# Nanobody variants against a hemerythrin-like domain-containing protein

The target was a hemerythrin-like domain-containing protein from unclassified Betaproteobacteria.

Target sequence: MPKTKPTTPSAIELLKQDHDYLKQAYRRFEKMDRQDRPALRALVGDVCRVLETHVKLEEELFYPAVRKVLGDEDLMHEAEIAHDFAKILVGRLKRMKVTDSAYVATFTVLCEYVMQHIKDEESEIFDKAKRRKLDLQALGRKLIARKIDLEEAK

Starting nanobody (numbered sequentially, like the target): QVQLVESGGGLVQAGGSLRLSCAASRRISEFWSMAWFRQAPGKEREFVAKIYTLVGRTTYGDSVKGRFTISRDKGKNTVYLQMDSLKPEDTAVYYCAAQENYIGPNRAESYDYWGQGTQVTVSS

Computed backbone of the complex, before any changes:
Amino acid sequence: MPKTKPTTPSAIELLKQDHDYLKQAYRRFEKMDRQDRPALRALVGDVCRVLETHVKLEEELFYPAVRKVLGDEDLMHEAEIAHDFAKILVGRLKRMKVTDSAYVATFTVLCEYVMQHIKDEESEIFDKAKRRKLDLQALGRKLIARKIDLEEAK
Amino acid sequence: QVQLVESGGGLVQAGGSLRLSCAASRRISEFWSMAWFRQAPGKEREFVAKIYTLVGRTTYGDSVKGRFTISRDKGKNTVYLQMDSLKPEDTAVYYCAAQENYIGPNRAESYDYWGQGTQVTVSS
């Protein structure tokens, strides 16, 4: 049985790690005591931070590369518009206090929207990108470098 | 379950050196980063050094830049902290930590797994 050598994650593997985090965070949110305001604020803050970095990676690096090989401008526009809605809700959450009566509702709508976007992206964009001439390993290395730069700028 | 085990702490005179080791029970390339934190009596836990274990990039706290070096050996699943030019102010319990996923800045809240700590004491 051949040994598995450590490799850098592909672009899709790296982005799926963020998707898995977001799915798990939403499950934690659904089960948490929403009267625990420090925990709620920490969870919302973490989700917003992960989303902002994830969206930057996709828009700066992943989507431009995928657009070149897919040739489906409607699909790419739909993904970018979905990001615009997410950015609006993240911006709202940053200006709200955890005690705001709309805080939980705003985060719920953000999470539901993000879950649908992830489903569509994985089934439409990721699956198609895997079948095209795109060096997902090289793109993964670029995403890693950019993710580190974004983390260190904070 | 992930286990992190620190070793190499002890008593050393000011100006001296120590090398800390952190052995991980899992391949360190599976983490986003590994880091050293320290906690002196009566103080909050302080970031010391971080390595992005897959790519090898490093970042240091301001108080240790130029004196401490973090490194890794992927074959041994181990991260090291070489501490040179030690000062009494470096006296603390040193903790190894690992971050599964990117969540935030160089703060303890960003780290998922922790070792038990190793004492470093720097005498005058």

All structures and effects on binding were computed by structure prediction rather than measured.

## Tyr52Asn

Our model estimated that Tyr52Asn greatly diminished binding relative to the starting design, which remained the template. In the binder's CDR2, Tyr52 had rested against target Ile148 and Glu152 and hydrogen-bonded to Glu151 and Glu152. The variant could not be placed reliably on the target. Asparagine can form hydrogen bonds too, but probably lacked the reach and broad ring surface needed here.

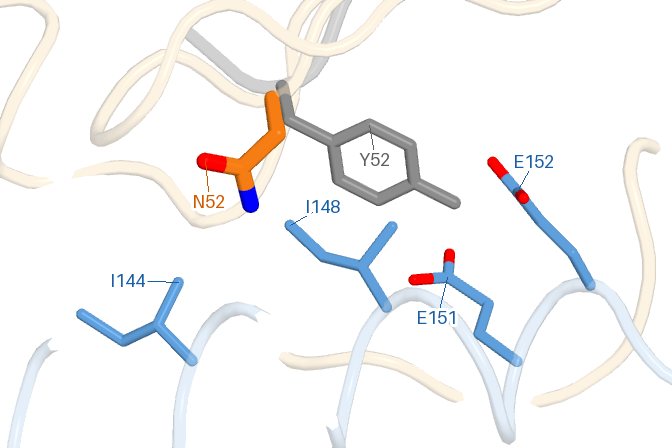
Tyr52Asn near target Ile148, Glu151 and Glu152, with the old side chain in gray, the new one in orange and target residues in blue. Throughout, dashed lines are the polar contacts of just the one model drawn; a bond that most other predictions lack is treated as absent in the text.

## Tyr102Trp

Introducing Tyr102Trp into CDR3 raised the predicted affinity, and this variant became the template. Tyr102 had touched target Thr53, Lys147 and Glu151. Trp102 settled among Leu14, Gln17, Asp18, Leu57, Leu143, Ile144 and Lys147. It hydrogen-bonded to Asp18 and the backbone of Leu14, and its own backbone bonded to Lys147.

The indole offers a large nonpolar face and an NH donor, which probably suited this hydrophobic pocket with polar groups at hand. The gain came despite binder Leu54 losing contact with target Thr8.

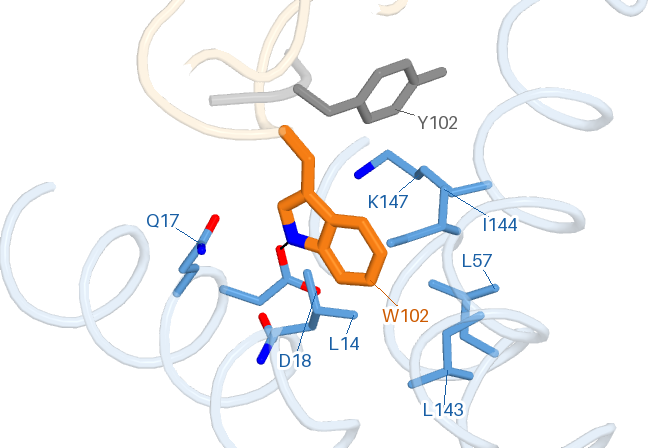
Tyr102Trp among target Leu14, Gln17, Asp18, Leu57, Leu143, Ile144 and Lys147.

## Arg57Trp

The predicted affinity of the Arg57Trp variant came out far behind that of the template, which was kept. Arg57 in CDR2 had laid its side chain against target Ile148 and formed a salt bridge with Asp149. With tryptophan, the model found no dependable binding arrangement. A rigid, neutral ring cannot make that bridge, and its bulk may also have fitted poorly.

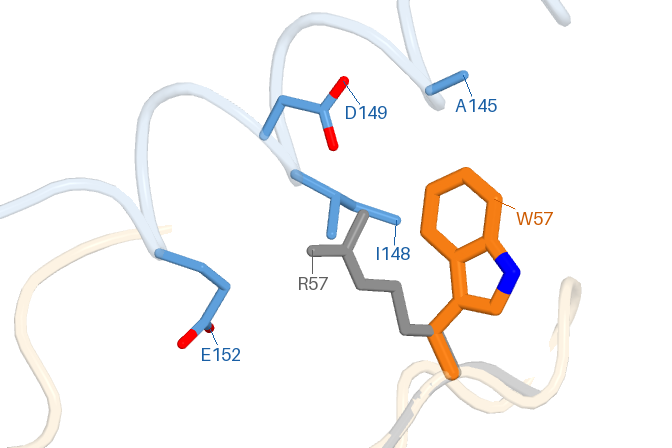
Arg57Trp, overlaid on the template's pose, near target Ile148, Asp149 and Glu152.

## Lys50Pro

With Lys50Pro, predicted binding went down sharply, and the mutation was discarded. Lys50 in CDR2 had formed a salt bridge with target Glu151, whereas the variant's position on the target was uncertain. Proline removes the positive charge and restricts the backbone, so lost charge pairing, a distorted CDR2 or both could have been responsible.

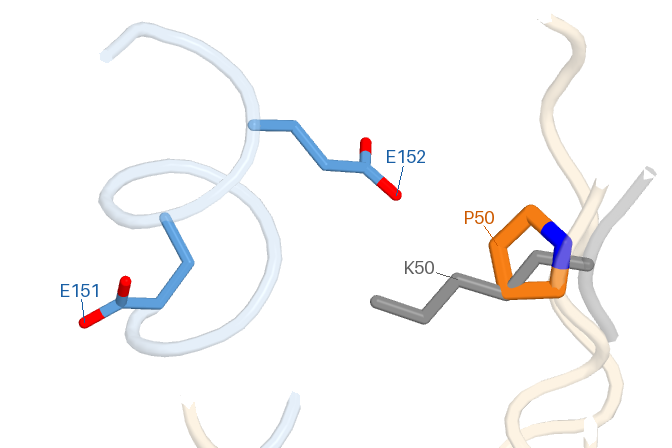
Lys50Pro beside target Glu151 and Glu152.

## Val55Ile

The Val55Ile substitution reduced the modelled affinity and was not carried forward. Val55 in CDR2 had only grazed target Ile144 and Ile148. The longer isoleucine made fuller contact with both, and binder Arg27 gained a contact with target Pro6. Added hydrophobic packing would ordinarily look favorable, so the contacts did not explain the decline.

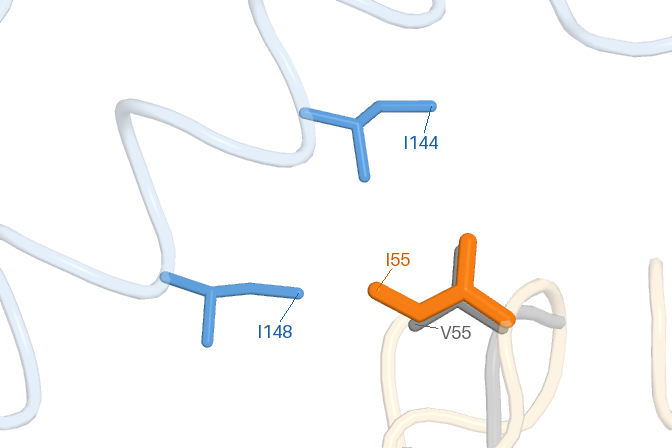
Val55Ile beside target Ile144 and Ile148.

## Ile103Val

Our model estimated that Ile103Val boosted binding, so it joined Trp102 in the template. Ile103 in CDR3 had been lying against target Gln17, Asp18 and Tyr21. Valine kept these partners and also met Val50, while binder Lys50 gained a salt bridge with target Glu152. The smaller side chain may have let the loop seat more closely, and the change in CDR2 suggested a small adjustment across the interface.

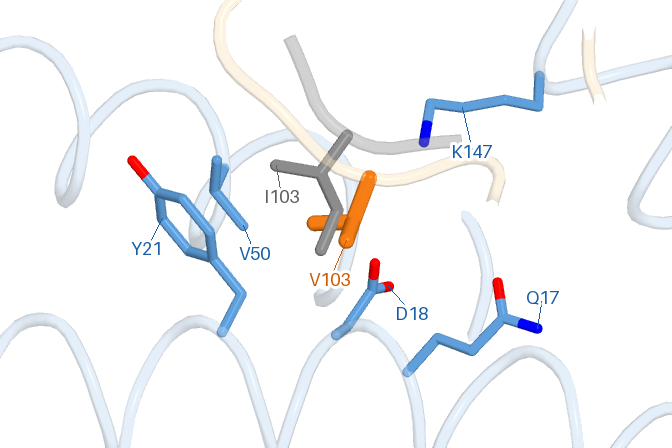
Ile103Val near target Gln17, Asp18, Tyr21 and Val50.

## Arg107Asn

Introducing Arg107Asn kept the predicted affinity about the same, and the template retained arginine. This CDR3 residue had formed a salt bridge with target Asp46 but also sat close to the positively charged Arg49. Asn107 made no lasting contact with the target. Removing an attraction and a repulsion together may have roughly cancelled out.

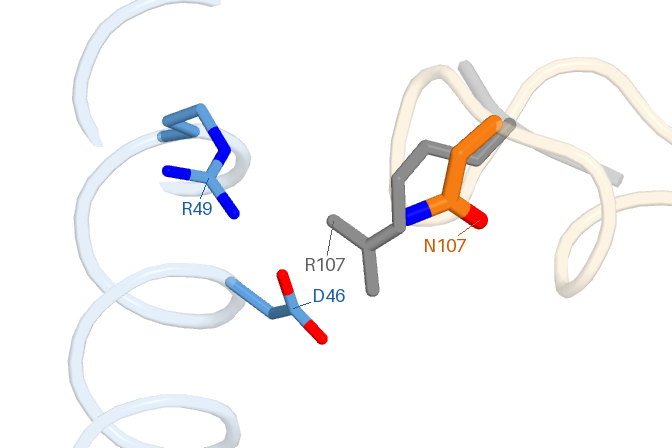
Arg107Asn near target Asp46 and Arg49.

## Val103Leu

Set against the template, the Val103Leu variant came out behind in computed affinity, so valine stayed. Leucine still touched target Tyr21 and Val50 but gave up Gln17 and Asp18. The salt bridge from binder Lys50 to target Glu152 also disappeared, as did the contact of binder Pro105 with target Asp46. Since valine outperformed both isoleucine and leucine, this site appeared to prefer the more compact hydrophobic side chain.

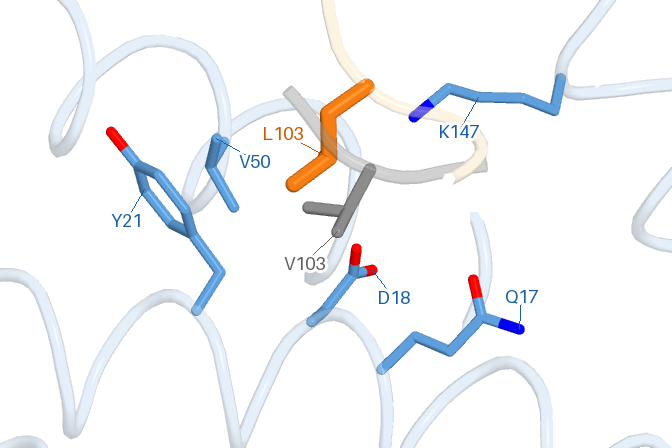
Val103Leu near target Gln17, Asp18, Tyr21 and Val50.

## Pro105Phe

Predicted binding went up with Pro105Phe, which was added to the template. Pro105 in CDR3 had touched only target Asp46, whereas phenylalanine spread across Tyr21, Asp46, Arg49 and Val50. Binder Val103 no longer met Val50. An aromatic ring can cover nonpolar surface on tyrosine and valine and lie along an arginine side chain, which probably accounted for the gain. Freeing the backbone from proline may also have helped.

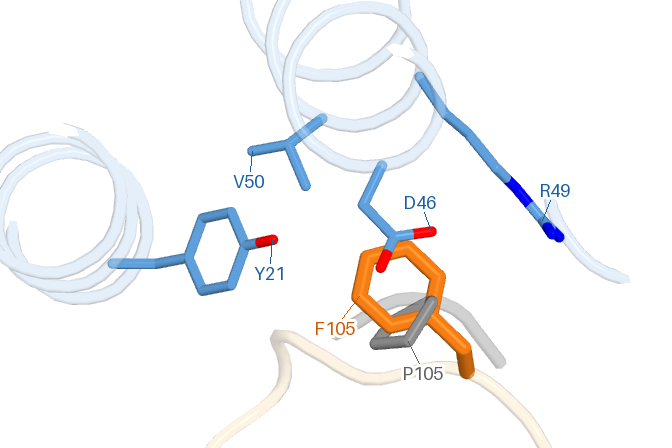
Pro105Phe against target Tyr21, Asp46, Arg49 and Val50.

## Trp102Tyr

The Trp102Tyr substitution, a return to the starting residue, greatly reduced predicted affinity and was dropped. In this template, Trp102 had contacted target Leu14, Leu15, Gln17, Asp18, Leu57, Leu143, Ile144 and Lys147. Tyrosine kept only Lys147 and none of the hydrogen bonds.

The neighbors suffered too: binder Asn101 lost target Gln17, and Val103 lost Gln17 and Asp18. Binder Leu54 regained target Thr8, and the backbone of binder Gly104 bonded to target Glu151, without making up the loss. An aromatic ring alone seemed insufficient to hold the loop in the pocket.

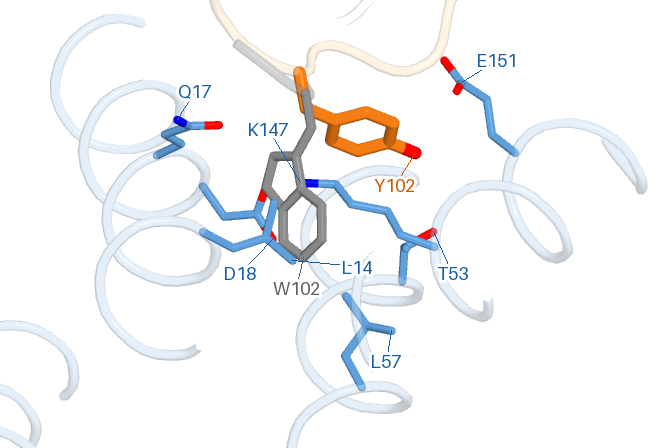
Trp102Tyr with target Leu14, Gln17, Asp18, Thr53, Leu57, Lys147 and Glu151.

## Trp102Arg

Our model estimated that Trp102Arg diminished binding by a wide margin, leaving the template unchanged. Arginine touched and hydrogen-bonded to target Gln17 and kept the backbone bond to Lys147, but lost tryptophan's leucine and isoleucine partners. Binder Asn101 and Val103 parted from Gln17.

Target Glu151 lost its salt bridge with binder Lys50 and instead contacted and hydrogen-bonded to binder Trp32, while binder Leu54 again reached target Thr8. Arginine has length and hydrogen-bond donors, but its charged tip was probably a poor match for the pocket's nonpolar lining.

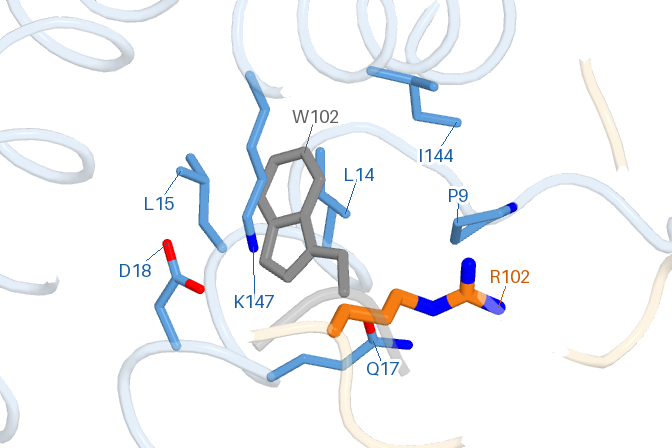
Trp102Arg near target Leu14, Leu15, Gln17, Asp18, Ile144 and Lys147.

## Tyr111Phe

Introducing Tyr111Phe left the expected affinity essentially unchanged, and it was not adopted. Neither residue at this CDR3 position held a persistent contact with the target, so the hydroxyl had no evident role at the interface. Binder Phe105 lost its contacts with target Tyr21 and Val50, with no clear effect on the outcome.

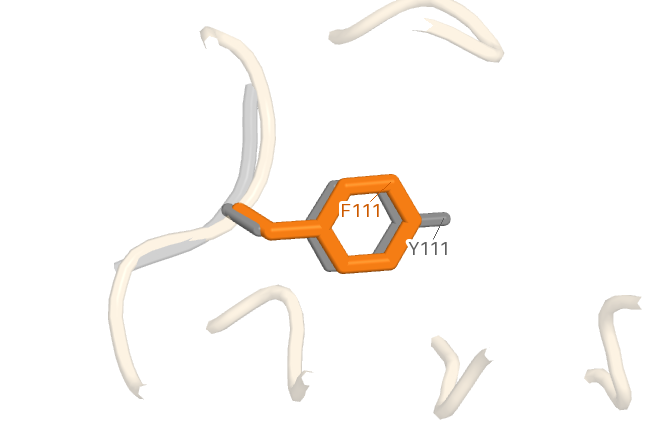
Tyr111Phe, with no target residue close enough to be drawn.

## Ser29Arg

The Ser29Arg variant came out about even with the template in predicted affinity, and serine was retained. Neither side chain at this CDR1 position engaged the target consistently, so the added charge apparently found no partner. Binder Trp102 lost its contact with target Ile144 but kept the rest of its pocket.

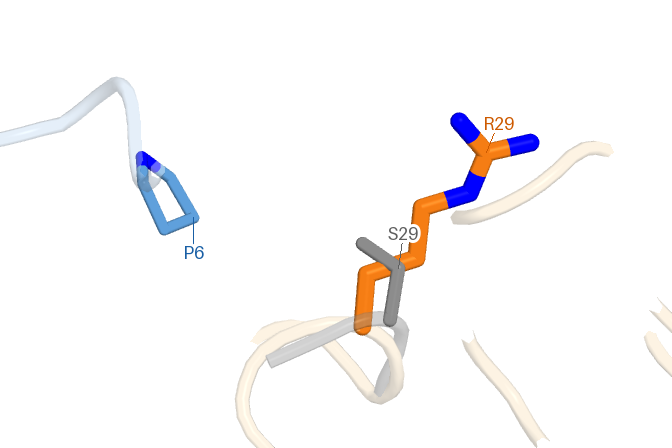
Ser29Arg near target Pro6.

## Trp102Asn

With Trp102Asn, modelled binding went down steeply, and tryptophan was kept. Of the pocket residues that had surrounded Trp102, asparagine touched only target Lys147, and the hydrogen bonds were gone. Binder Asn101 lost target Gln17, and Val103 lost Gln17 and Asp18.

As in the arginine variant, binder Trp32 engaged target Glu151 and binder Leu54 reached target Thr8. Binder Leu54 thus met Thr8 with every residue tried at position 102 except tryptophan, suggesting that the indole set how the whole nanobody sat. Asparagine was probably too small and polar to do so.

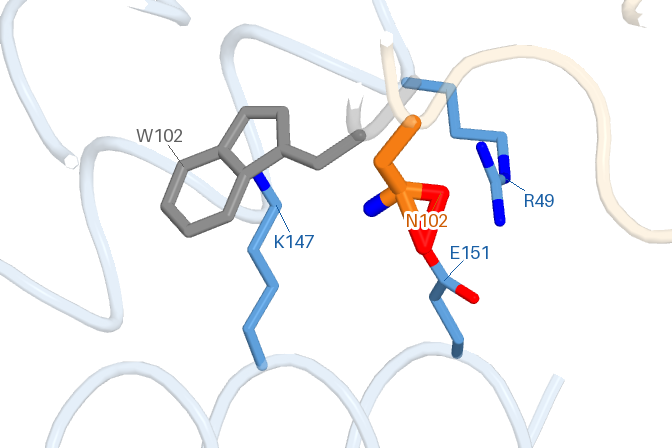
Trp102Asn, with the template overlaid on the variant's pose, near target Arg49, Lys147 and Glu151.

## Tyr52Asn alongside Trp102, Val103 and Phe105

In this template, the Tyr52Asn substitution reduced predicted affinity and was again rejected. Asn52 touched target Ile148 but lost tyrosine's packing against Glu152 and its hydrogen bonds to Glu151 and Glu152. Binder Lys50 lost its salt bridge to Glu151, Thr59 its hydrogen bond to Glu152, and Trp32 its contact with target Lys147. New contacts from binder Val55 to target Ile148 and from binder Val103 to target Val50 did not compensate.

Tyr52 therefore appeared to support the surrounding polar network. The penalty was milder than in the starting design, perhaps because the remodelled CDR3 now held the nanobody in place.

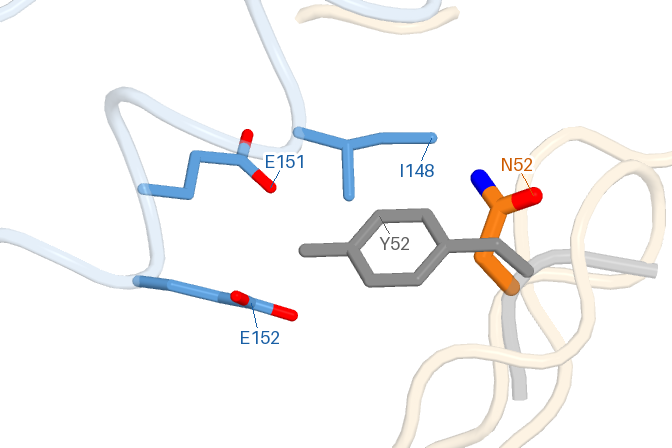
Tyr52Asn near target Ile148, Glu151 and Glu152.

## Gly104Leu

Our model estimated that Gly104Leu did not appreciably change binding, so glycine remained. Gly104 in CDR3 had no regular partner on the target, while leucine reached Tyr21 and Asp46. Binder Phe105 lost Tyr21 and picked up target Lys147 and Glu151, and binder Val103 regained target Val50. Binder Trp102 lost its contact with target Ile144 and its backbone bond to Gln17. The extra bulk seemed to redistribute the loop's contacts without a net benefit.

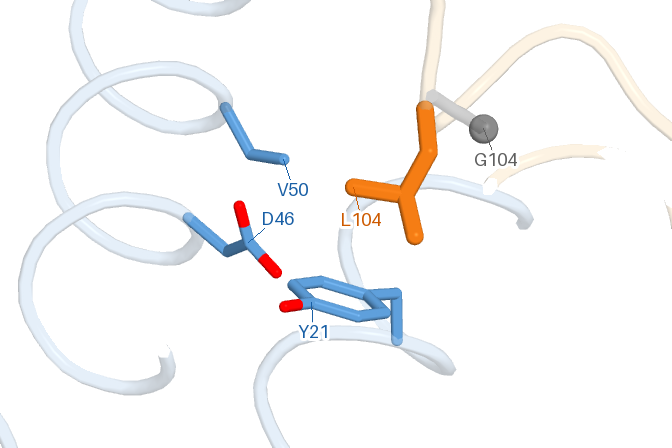
Gly104Leu near target Tyr21, Asp46 and Val50.

## Final design

The best design carried Tyr102Trp, Ile103Val and Pro105Phe, all in CDR3. It was predicted to bind far better than the starting nanobody, with a confidently modelled interface.

Final sequence: QVQLVESGGGLVQAGGSLRLSCAASRRISEFWSMAWFRQAPGKEREFVAKIYTLVGRTTYGDSVKGRFTISRDKGKNTVYLQMDSLKPEDTAVYYCAAQENWVGFNRAESYDYWGQGTQVTVSS

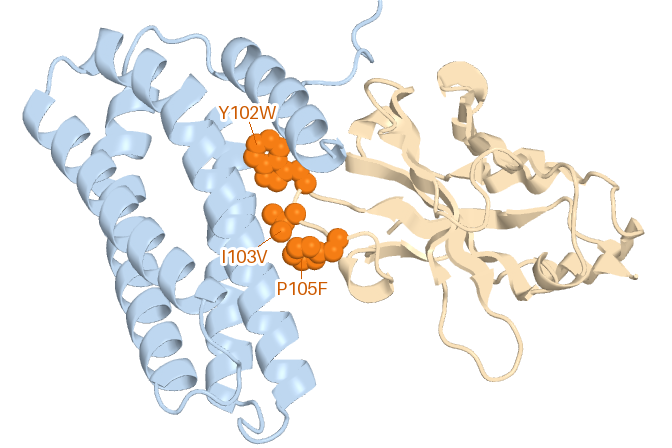
The final complex, with the target in pale blue, the binder in pale orange and the mutated side chains as orange spheres.

## What the predictions favored

In CDR3, the predictions favored tryptophan at binder position 102, filling the pocket lined by target Leu14, Leu15, Leu57, Leu143 and Ile144 and hydrogen-bonding to Asp18 and the Leu14 backbone. Beside it, they preferred a compact valine at 103 against target Gln17, Asp18 and Tyr21, and an aromatic phenylalanine at 105 over Tyr21, Asp46, Arg49 and Val50.

Along the target's acidic C-terminal helix, they favored keeping the CDR2 network: positive charges at binder positions 50 and 57 for target Glu151 and Asp149, and tyrosine at 52 for Ile148, Glu151 and Glu152. Binder Trp32 and Thr59 also contacted this helix, and Asn101 touched target Gln17, but these were never varied.

The single alternatives tried at binder positions 29, 104, 107 and 111 made little difference. The predictions argued against larger aliphatic residues at 55 and 103, and most strongly against proline at 50, tryptophan at 57, asparagine at 52, and tyrosine, arginine or asparagine in place of Trp102.